Student: What is the target?

Tutor: It is a subunit of the mitochondrial import inner membrane translocase from the grass Lolium. The site covers two helices and the loop between them, mixing hydrophobic and charged side chains.

Student: The target sequence is: MDASGVNPRLLALIEEEKRKVIANEIIAKLTDTCWDKCITGSIGSSFSNSEVACLSNCAARFAELKMHIMQQFQKR

The starting design, a 92-residue minibinder, is: SAAERRREGKRLFRLLIQAYFIMMDIITDLMLEAESDEELELIRRVFERFQEYLRAILAAYGPGGGDDAKKKRVMRTFRAFVEALEEYLRSQ

The two are predicted to dock like this:
């Protein structure tokens, strides 16, 4: 325990667990948001082509925004 | 049952969202380190092929499963993804 009374290694472990919790919450929220948007009726024996496209596009929108922002930062 | 199909389909979709997050972290790091527009395009292509692969998985392995054509598409999209990754790695 250092002079501040807080173990630096313990702080790092706490921060890592916080990142995991935040990531899991975002994953769950995106799953629910896209699912509720795209799966509006009864589930048949399989996903329809339109359900596959909707789920895929919904997930991709969040990735595309991040990708666009990164490309802007690479403008040099 | 319908409830079981709903849980199974949503579980698969959640796993695909997790895969997106992992790949986005990797792609972001590669783009921040990229030194040319050519390298950025190769990285973008890797991610594009990855998205096509995940879409094929969703179609082929959702509740009720897919037919042989959908499963063959999974293999085709996986090969395309590996090829894009190899092209990027050769550029390094």
């Amino acid at each position: 325990m250092d002079a501040s009374g807080v173990n630096p290694r313990l702080l790092a472990l706490i921060e890592e667990e916080k990142r995991k919790v935040i990531a899991n919450e975002i994953i769950a929220k995106l799953t629910d948001t896209c699912w509720d948007k795209c799966i509006t009726g009864s589930i048949g024996s399989s996903f329809s082509n339109s359900e596959v496209a909707c789920l895929s596009n919904c997930a991709a929108r969040f990735a595309e925004l991040k990708m666009h922002i990164m490309q802007q930062f690479q403008k040099r | 049952s319908a409830a079981e199909r709903r849980r199974e389909g949503k579980r698969l979709f959640r796993l695909l969202i997790q895969a997106y997050f992992i790949m986005m972290d990797i792609i972001t790091d590669l783009m921040l380190e990229a030194e040319s527009d050519e390298e950025l395009e190769l990285i973008r292509r890797v991610f594009e092929r990855f998205q096509e692969y995940l879409r094929a998985i969703l179609a082929a392995y959702g509740p009720g499963g897919g037919d042989d054509a959908k499963k063959k598409r999974v293999m085709r999209t996986f090969r395309a993804f590996v090829e894009a990754l190899e092209e990027y790695l050769r550029s390094q």

How should I read the comparisons?

Tutor: All structures and binding outcomes here are computed, with no affinity measurements behind them. Each step mutates the working design, the best so far, and is compared with it.

Student: We begin with I17V+Y20R+L40R+R44Y. The binder's Ile17 touches target Ile27 and Ala59, and Tyr20 covers target Ala59, Ala60 and Ala63. Leu40 meets target Gln74, while Arg44 grazes target Gln71. What happens?

Tutor: Computed binding goes up, and this becomes the working design. Val17 keeps target Ile27, Arg20 lies over target Ala59 and Ala63, and Arg40 and Tyr44 make only faint contacts. This step cannot tell us which mutation helps.

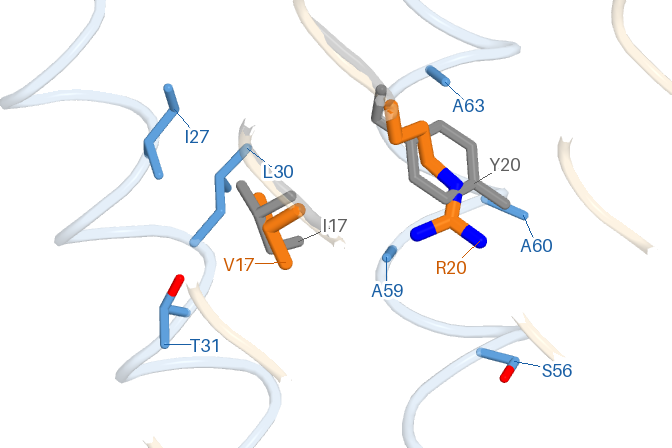
Y20R and I17V near target Ile27, Ala59, Ala60 and Ala63, with old side chains gray, new ones orange and target residues blue. Here and below, any dashes link polar atoms that lie close in one sampled model; some don't hold up in repeat predictions, and the text doesn't count them.

Student: What about F13H+V17L+D25E+A59G? Phe13 nestles among target Thr31, Cys34, Trp35, Leu55 and Ala59. Val17 touches target Ile27, Asp25 pairs with target Lys66, and the binder's Ala59 meets target Val52.

Tutor: That is a much poorer predicted binder. Leu17 gains contacts and Glu25 keeps the salt bridge, but His13 loses target Cys34 and Ala59, and Gly59 hardly reaches the target. A smaller, polar ring may suit that hydrophobic pocket badly, though glycine could also loosen its helix.

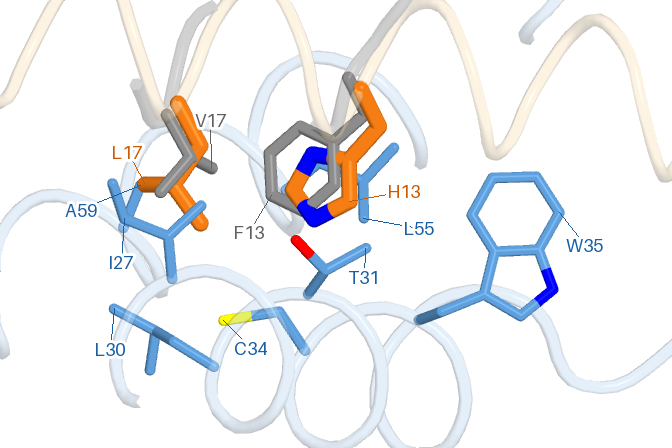
F13H and V17L among target Ile27, Leu30, Thr31, Cys34, Trp35, Leu55 and Ala59.

Student: Next is R5E+R14Q+M31I+P63S. Arg5 hydrogen-bonds to the backbone of target Gly44, and Arg14 rests on target Ala28 and Thr31. Met31 brushes target Gln71 and Gln74, and Pro63 sits against target Ile43 and Phe47.

Tutor: The set is predicted to be tolerated, with little change, so the working design stays. Gln14 keeps target Thr31 and Ser63 loses steady contact. New contacts may compensate, including a hydrogen bond from binder Tyr44 to target Gln71.

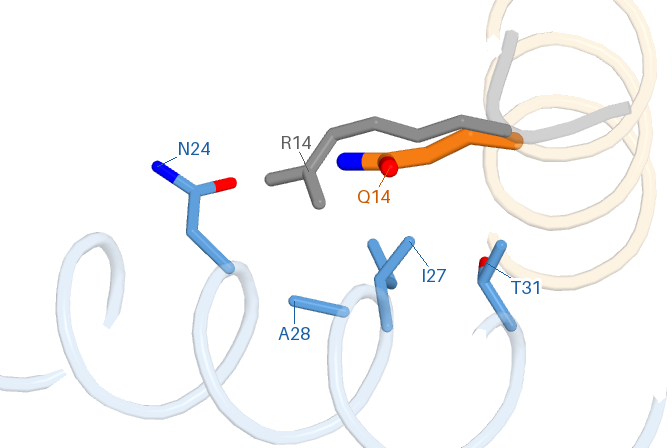
R14Q beside target Asn24, Ile27, Ala28 and Thr31.

Student: And R40S alone? Arg40 only skims target Gln74.

Tutor: The variant is inferior by the score. Ser40 has no lasting target contact, and binder Pro63 slips off target Ile43. Losing so faint a touch at position 40 hardly explains the result.

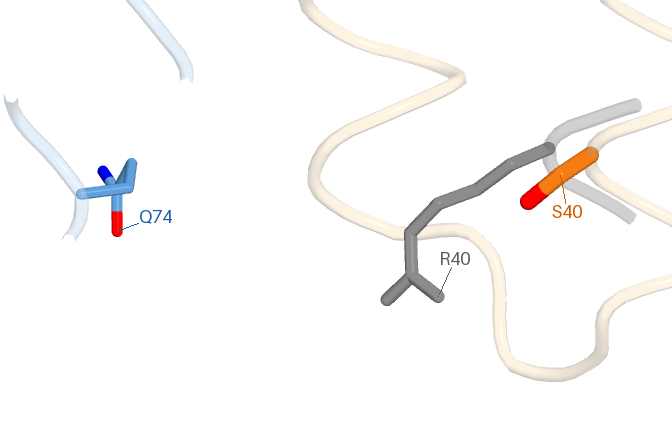
R40S near target Gln74.

Student: What does T28S do, with Thr28 resting on target Met70?

Tutor: Computed binding is essentially unchanged, and we keep threonine for now. Ser28 only brushes target Met67 and Met70, suggesting that threonine's methyl group contributes little.

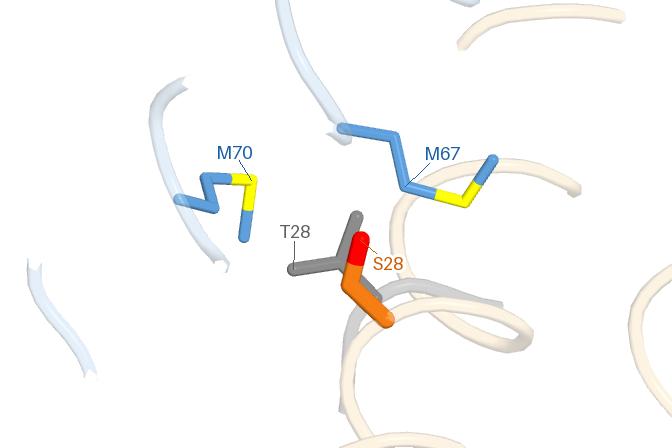
T28S beside target Met67 and Met70.

Student: Consider R6Y+M24W+A59W+G64Y. Arg6 lies against target Trp35 and Ile43, Met24 against target Ala63 and Lys66, and Ala59 against target Val52. Gly64 shares a backbone hydrogen bond with target Ser45.

Tutor: This is expected to be a far weaker binder. Tyr6 hydrogen-bonds to target Trp35 and Trp24 adds target Met67, but Tyr64 loses the backbone bond, and binder Arg20, Phe21 and Arg55 each shed a contact. Four bulky rings may disturb the fit, though none can be singled out.

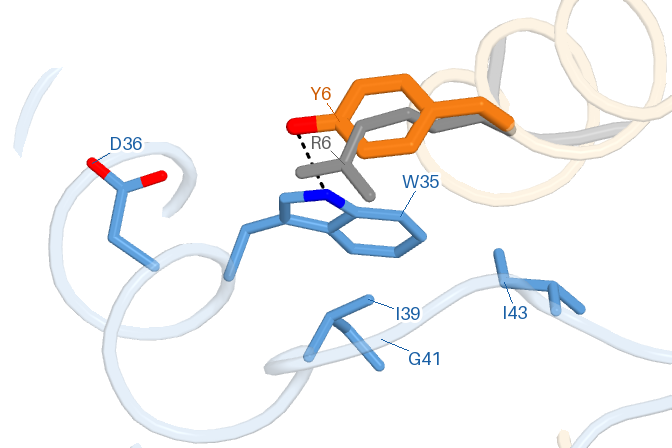
R6Y near target Trp35, Asp36, Ile39, Gly41 and Ile43.

Student: How about R6A, replacing that same arginine beside target Trp35 and Ile43?

Tutor: It is predicted to be advantageous, and Ala6 joins the working design. Alanine scarcely reaches either residue, while binder Arg5 gains contact with target Ser45. Perhaps a long, charged side chain is awkward against this hydrophobic patch, or alanine steadies the helix.

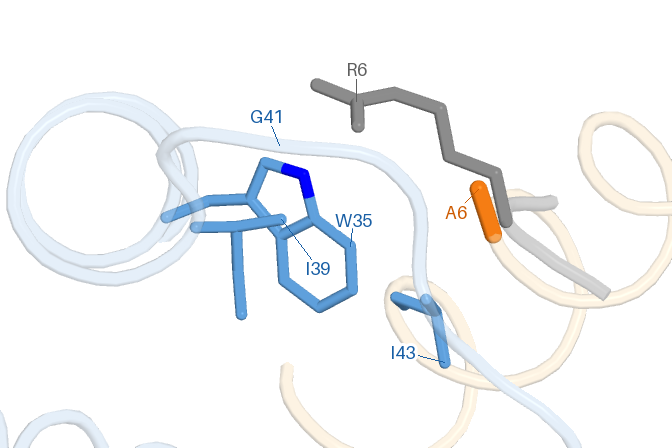
R6A near target Trp35, Ile39, Gly41 and Ile43.

Student: Now take R14E+R20K+F21L+L32G. Arg14 touches target Ile27 and Thr31, and Arg20 target Ala59 and Ala63. Phe21 spans target Ile26, Leu30, Ala63 and Lys66, while Leu32 meets target Gln74.

Tutor: Computed binding goes down sharply. Glu14 and Lys20 keep their partners, but Leu21 retains only target Leu30, and Gly32 loses touch. Reduced packing is a plausible cause, as is the charge reversal at position 14.

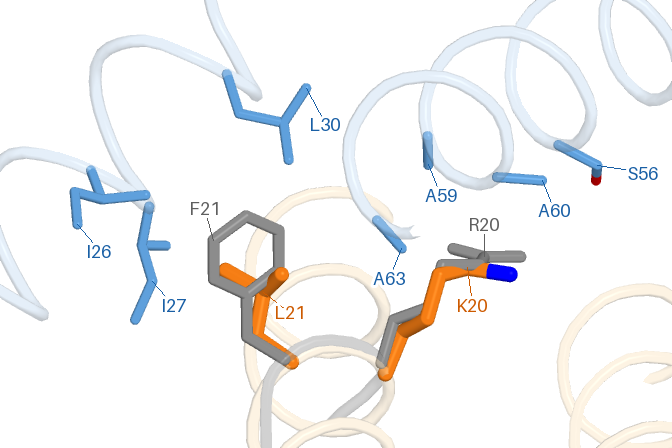
F21L and R20K with target Ile26, Ile27, Leu30, Ser56, Ala59, Ala60 and Ala63.

Student: What of A6P+F21L+K70L? Ala6 grazes target Trp35 and Ile43, Phe21 bridges the two target helices, and Lys70 has no steady contact.

Tutor: It is a poorer predicted binder. Leu21 reaches only target Ile27 and Leu30, again letting go of the second helix. Binder Arg5 also loses its hydrogen bond to target Ile43, possibly because proline distorts the helix beside it. Either change could be responsible.

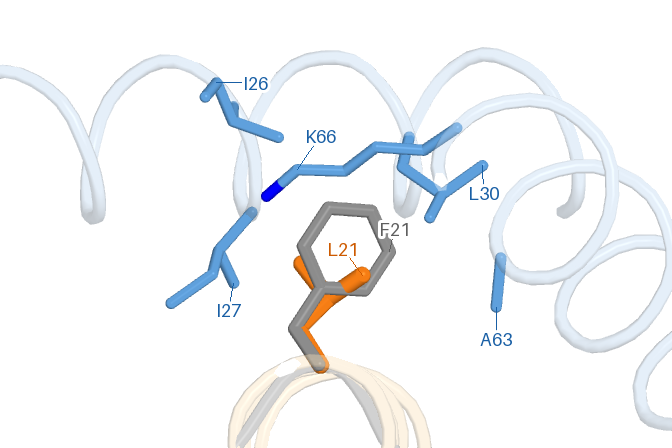
F21L among target Ile26, Ile27, Leu30, Ala63 and Lys66.

Student: The next step is T28S+E35K+I43P. Thr28 now lightly touches target Met67 and Met70, while the binder's Glu35 and Ile43 make no consistent target contact.

Tutor: This one is superior by the score, and all three mutations carry forward. Ser28 rests on target Met70 and hydrogen-bonds to target Gln71. Binder Phe21 gains target Phe62, and binder Ile27 gains target Met67. Since T28S alone made no real difference earlier, Lys35 or Pro43 may help indirectly by adjusting the binder's shape, as neither holds the target.

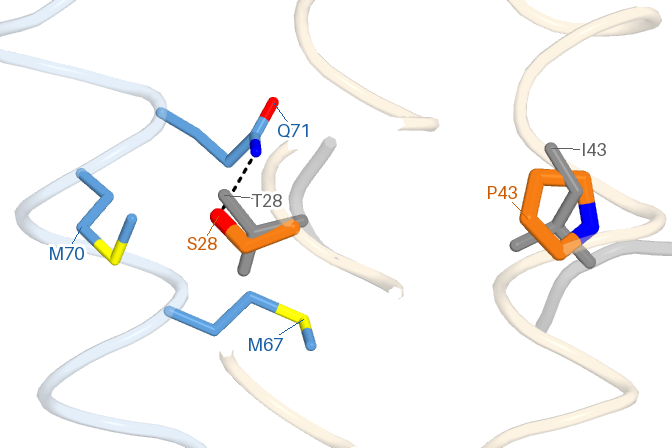
T28S and I43P, shown with target Met67, Met70 and Gln71.

Student: And R5L+R14E+D29E? Arg5 hydrogen-bonds to the backbone of target Ile43 and Gly44, Arg14 lies on target Ala28 and Thr31, and Asp29 skims target Met70.

Tutor: They are predicted to be severely damaging. Leucine's side chain cannot make those hydrogen bonds, Glu14 keeps only target Thr31, and binder Ser28 loses a bond to target Gln71. An acid at position 14 might be repelled by nearby target Asp32, but that mutation is not isolated.

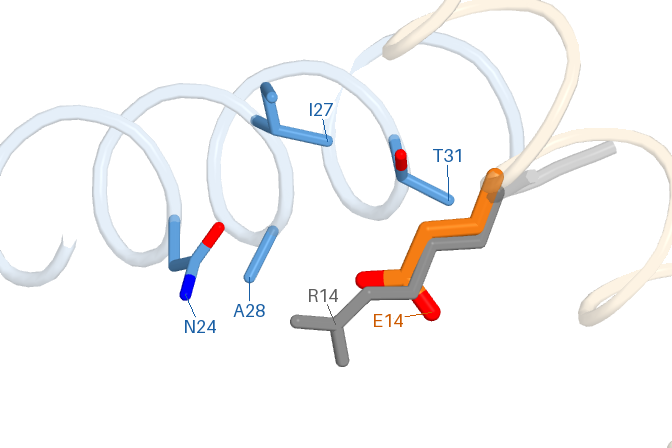
R14E beside target Asn24, Ile27, Ala28 and Thr31.

Student: What happens with L58V? Leu58 fits against target Phe47, Val52 and Leu55.

Tutor: It is expected to be a much weaker binder, and no reliable bound arrangement emerges. Valine is shorter and branches close to the backbone, so it probably cannot fill this hydrophobic cluster as leucine does.

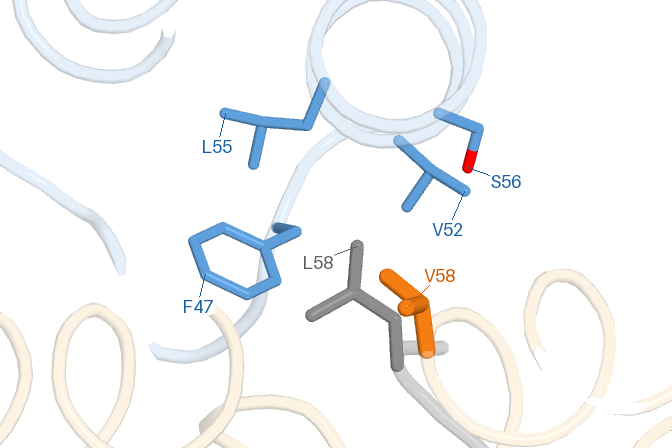
L58V with target Phe47, Val52, Leu55 and Ser56.

Student: Then comes Q18E+D29E+G65S. All three old residues make glancing contacts: Gln18 with target Asn24 and Ile27, Asp29 with target Met70, and Gly65 with target Ser46.

Tutor: Computed binding goes down. Glu18 settles on target Ile27, while Glu29 and Ser65 lose touch. Binder Ser28 also loses its hydrogen bonds to target Gln71, which may account for some of the cost.

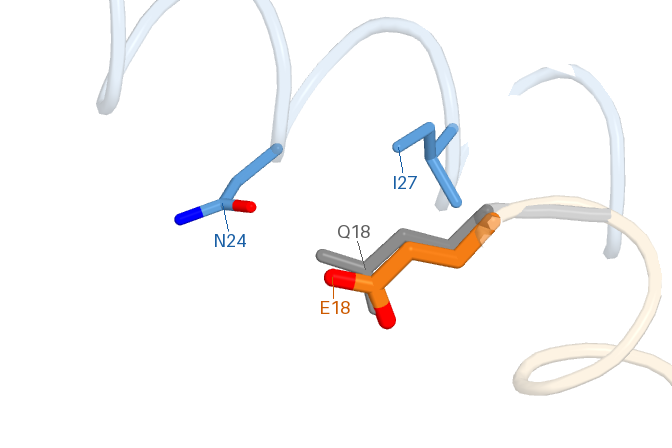
Q18E near target Asn24 and Ile27.

Student: What if R20Y restores the original tyrosine? Arg20 currently covers target Ala59, Ala60 and Ala63.

Tutor: The result is far inferior by the score. Tyr20 covers the same alanines, but binder Phe21 loses target Phe62, binder Met24 loses target Lys66, and binder Ile27 loses target Met67. A rigid ring on this flat patch may prop the helices apart where flexible arginine lets them settle. That suggests Y20R contributed to the first step's gain.

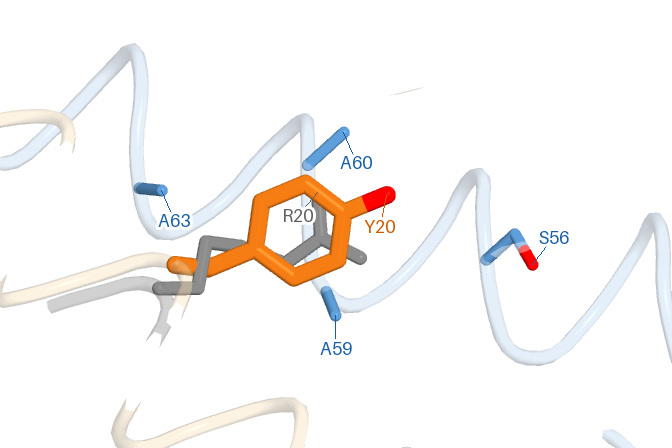
R20Y over target Ser56, Ala59, Ala60 and Ala63.

Student: How does P63K fare, given that Pro63 leans on target Ile43 and Phe47?

Tutor: It is predicted to be damaging. Lys63 trades that packing for a backbone hydrogen bond with target Ser45, and binder Arg5 loses its bond to target Ile43. Proline's compact ring probably suits this spot, although serine was tolerated alongside other mutations, so proline may not be essential.

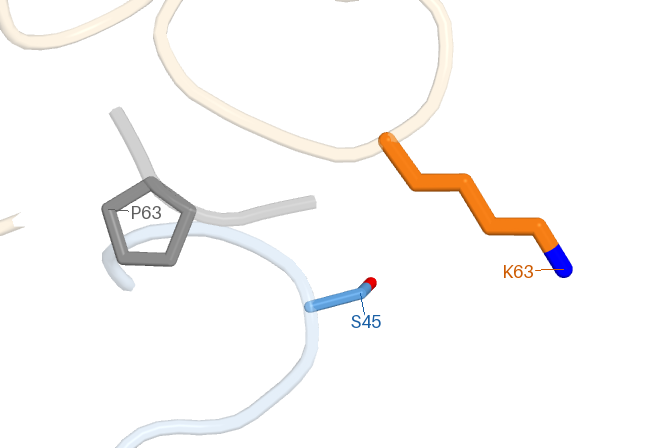
P63K near target Ser45, with the old binder laid onto the new pose.

Student: What about R14D+D29T+L32R? Arg14 contacts target Ala28 and Thr31, Asp29 brushes target Met70, and Leu32 rests on target Gln71.

Tutor: Computed binding goes down steeply, and the placement is too uncertain to read contacts. Every variant with an acid at position 14 has fared badly, unlike the one with glutamine. That fits repulsion from target Asp32, though other mutations were always present.

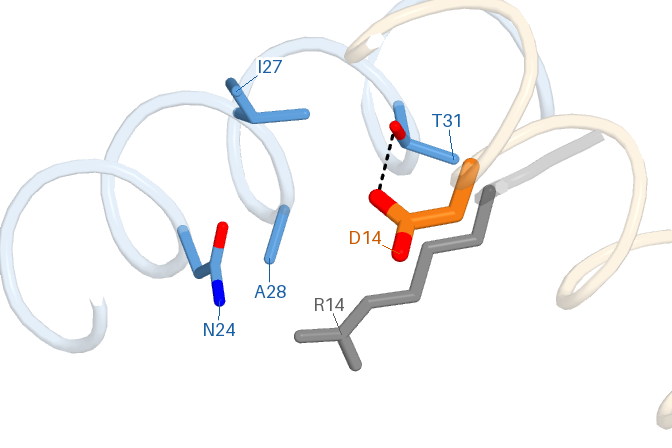
R14D with target Asn24, Ile27, Ala28 and Thr31.

Student: Consider Q18I+A59V+P63H+K70H. Gln18 grazes target Asn24 and Ile27, Ala59 meets target Val52, Pro63 touches target Ile43 and Phe47, and Lys70 has no steady partner.

Tutor: This is a far poorer predicted binder, with no dependable model of the complex. Larger residues at positions 59 and 63 might crowd the region around the target loop, but that remains a guess.

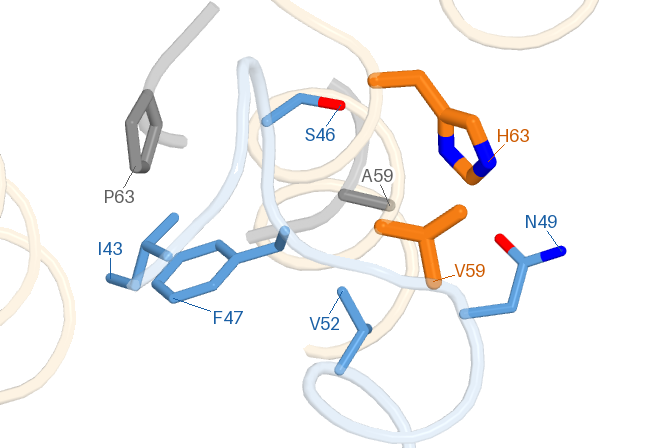
P63H and A59V near target Ile43, Ser46, Phe47, Asn49 and Val52, with the variant laid onto the earlier design's pose.

Student: And K10I+R20H+F21Y+G62E? Lys10 lies on target Thr31 and Trp35 and forms a salt bridge with target Asp32. Arg20 covers the three target alanines. Phe21 touches target Ile27, Leu30, Phe62, Ala63 and Lys66, and Gly62 skims target Phe47.

Tutor: Expect a much weaker binder, again without a trustworthy predicted pose. Isoleucine cannot form the salt bridge, and tyrosine would bring a hydroxyl into a mostly hydrophobic groove. Any of the four could contribute.

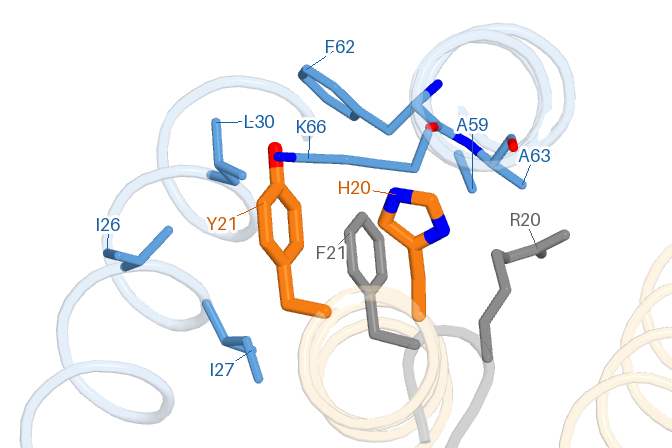
F21Y and R20H with target Ile26, Ile27, Leu30, Ala59, Phe62, Ala63 and Lys66.

Student: Which design comes out on top?

Tutor: The working design carrying R6A+I17V+Y20R+T28S+E35K+L40R+I43P+R44Y. It is a far better predicted binder than the start, with a confidently modelled interface.

Its sequence is: SAAERAREGKRLFRLLVQARFIMMDIISDLMLEAKSDEERELPYRVFERFQEYLRAILAAYGPGGGDDAKKKRVMRTFRAFVEALEEYLRSQ

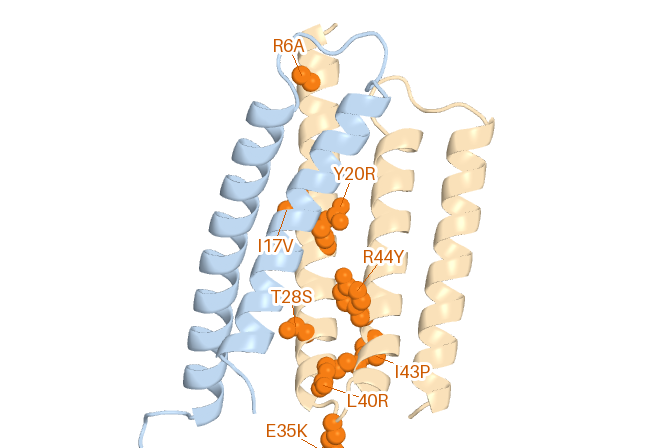
The whole final complex, with the target pale blue, the binder pale orange and side chains that differ from the start as orange spheres.

Student: So what does this target want from a binder?

Tutor: The predictions favor a hydrophobic core: binder Leu58 against target Phe47, Val52 and Leu55, binder Phe13 beside target Trp35, and binder Phe21 bridging both target helices. Single mutations support Leu58, Arg20 over the flat alanine patch, Pro63 at the target loop, a small Ala6 and, for less clear reasons, Arg40. The case for the phenylalanines rests on contacts and combined mutations.

Around that core, the best model has binder Lys10 paired with target Asp32, Asp25 paired with target Lys66, Ser28 hydrogen-bonded to target Gln71, and Arg5 and Gly64 holding the target loop's backbone. The predictions argue against valine at binder position 58, tyrosine at 20 and lysine at 63. More tentatively, they disfavor acids at 14, smaller residues at 13 or 21, and several bulky additions at once.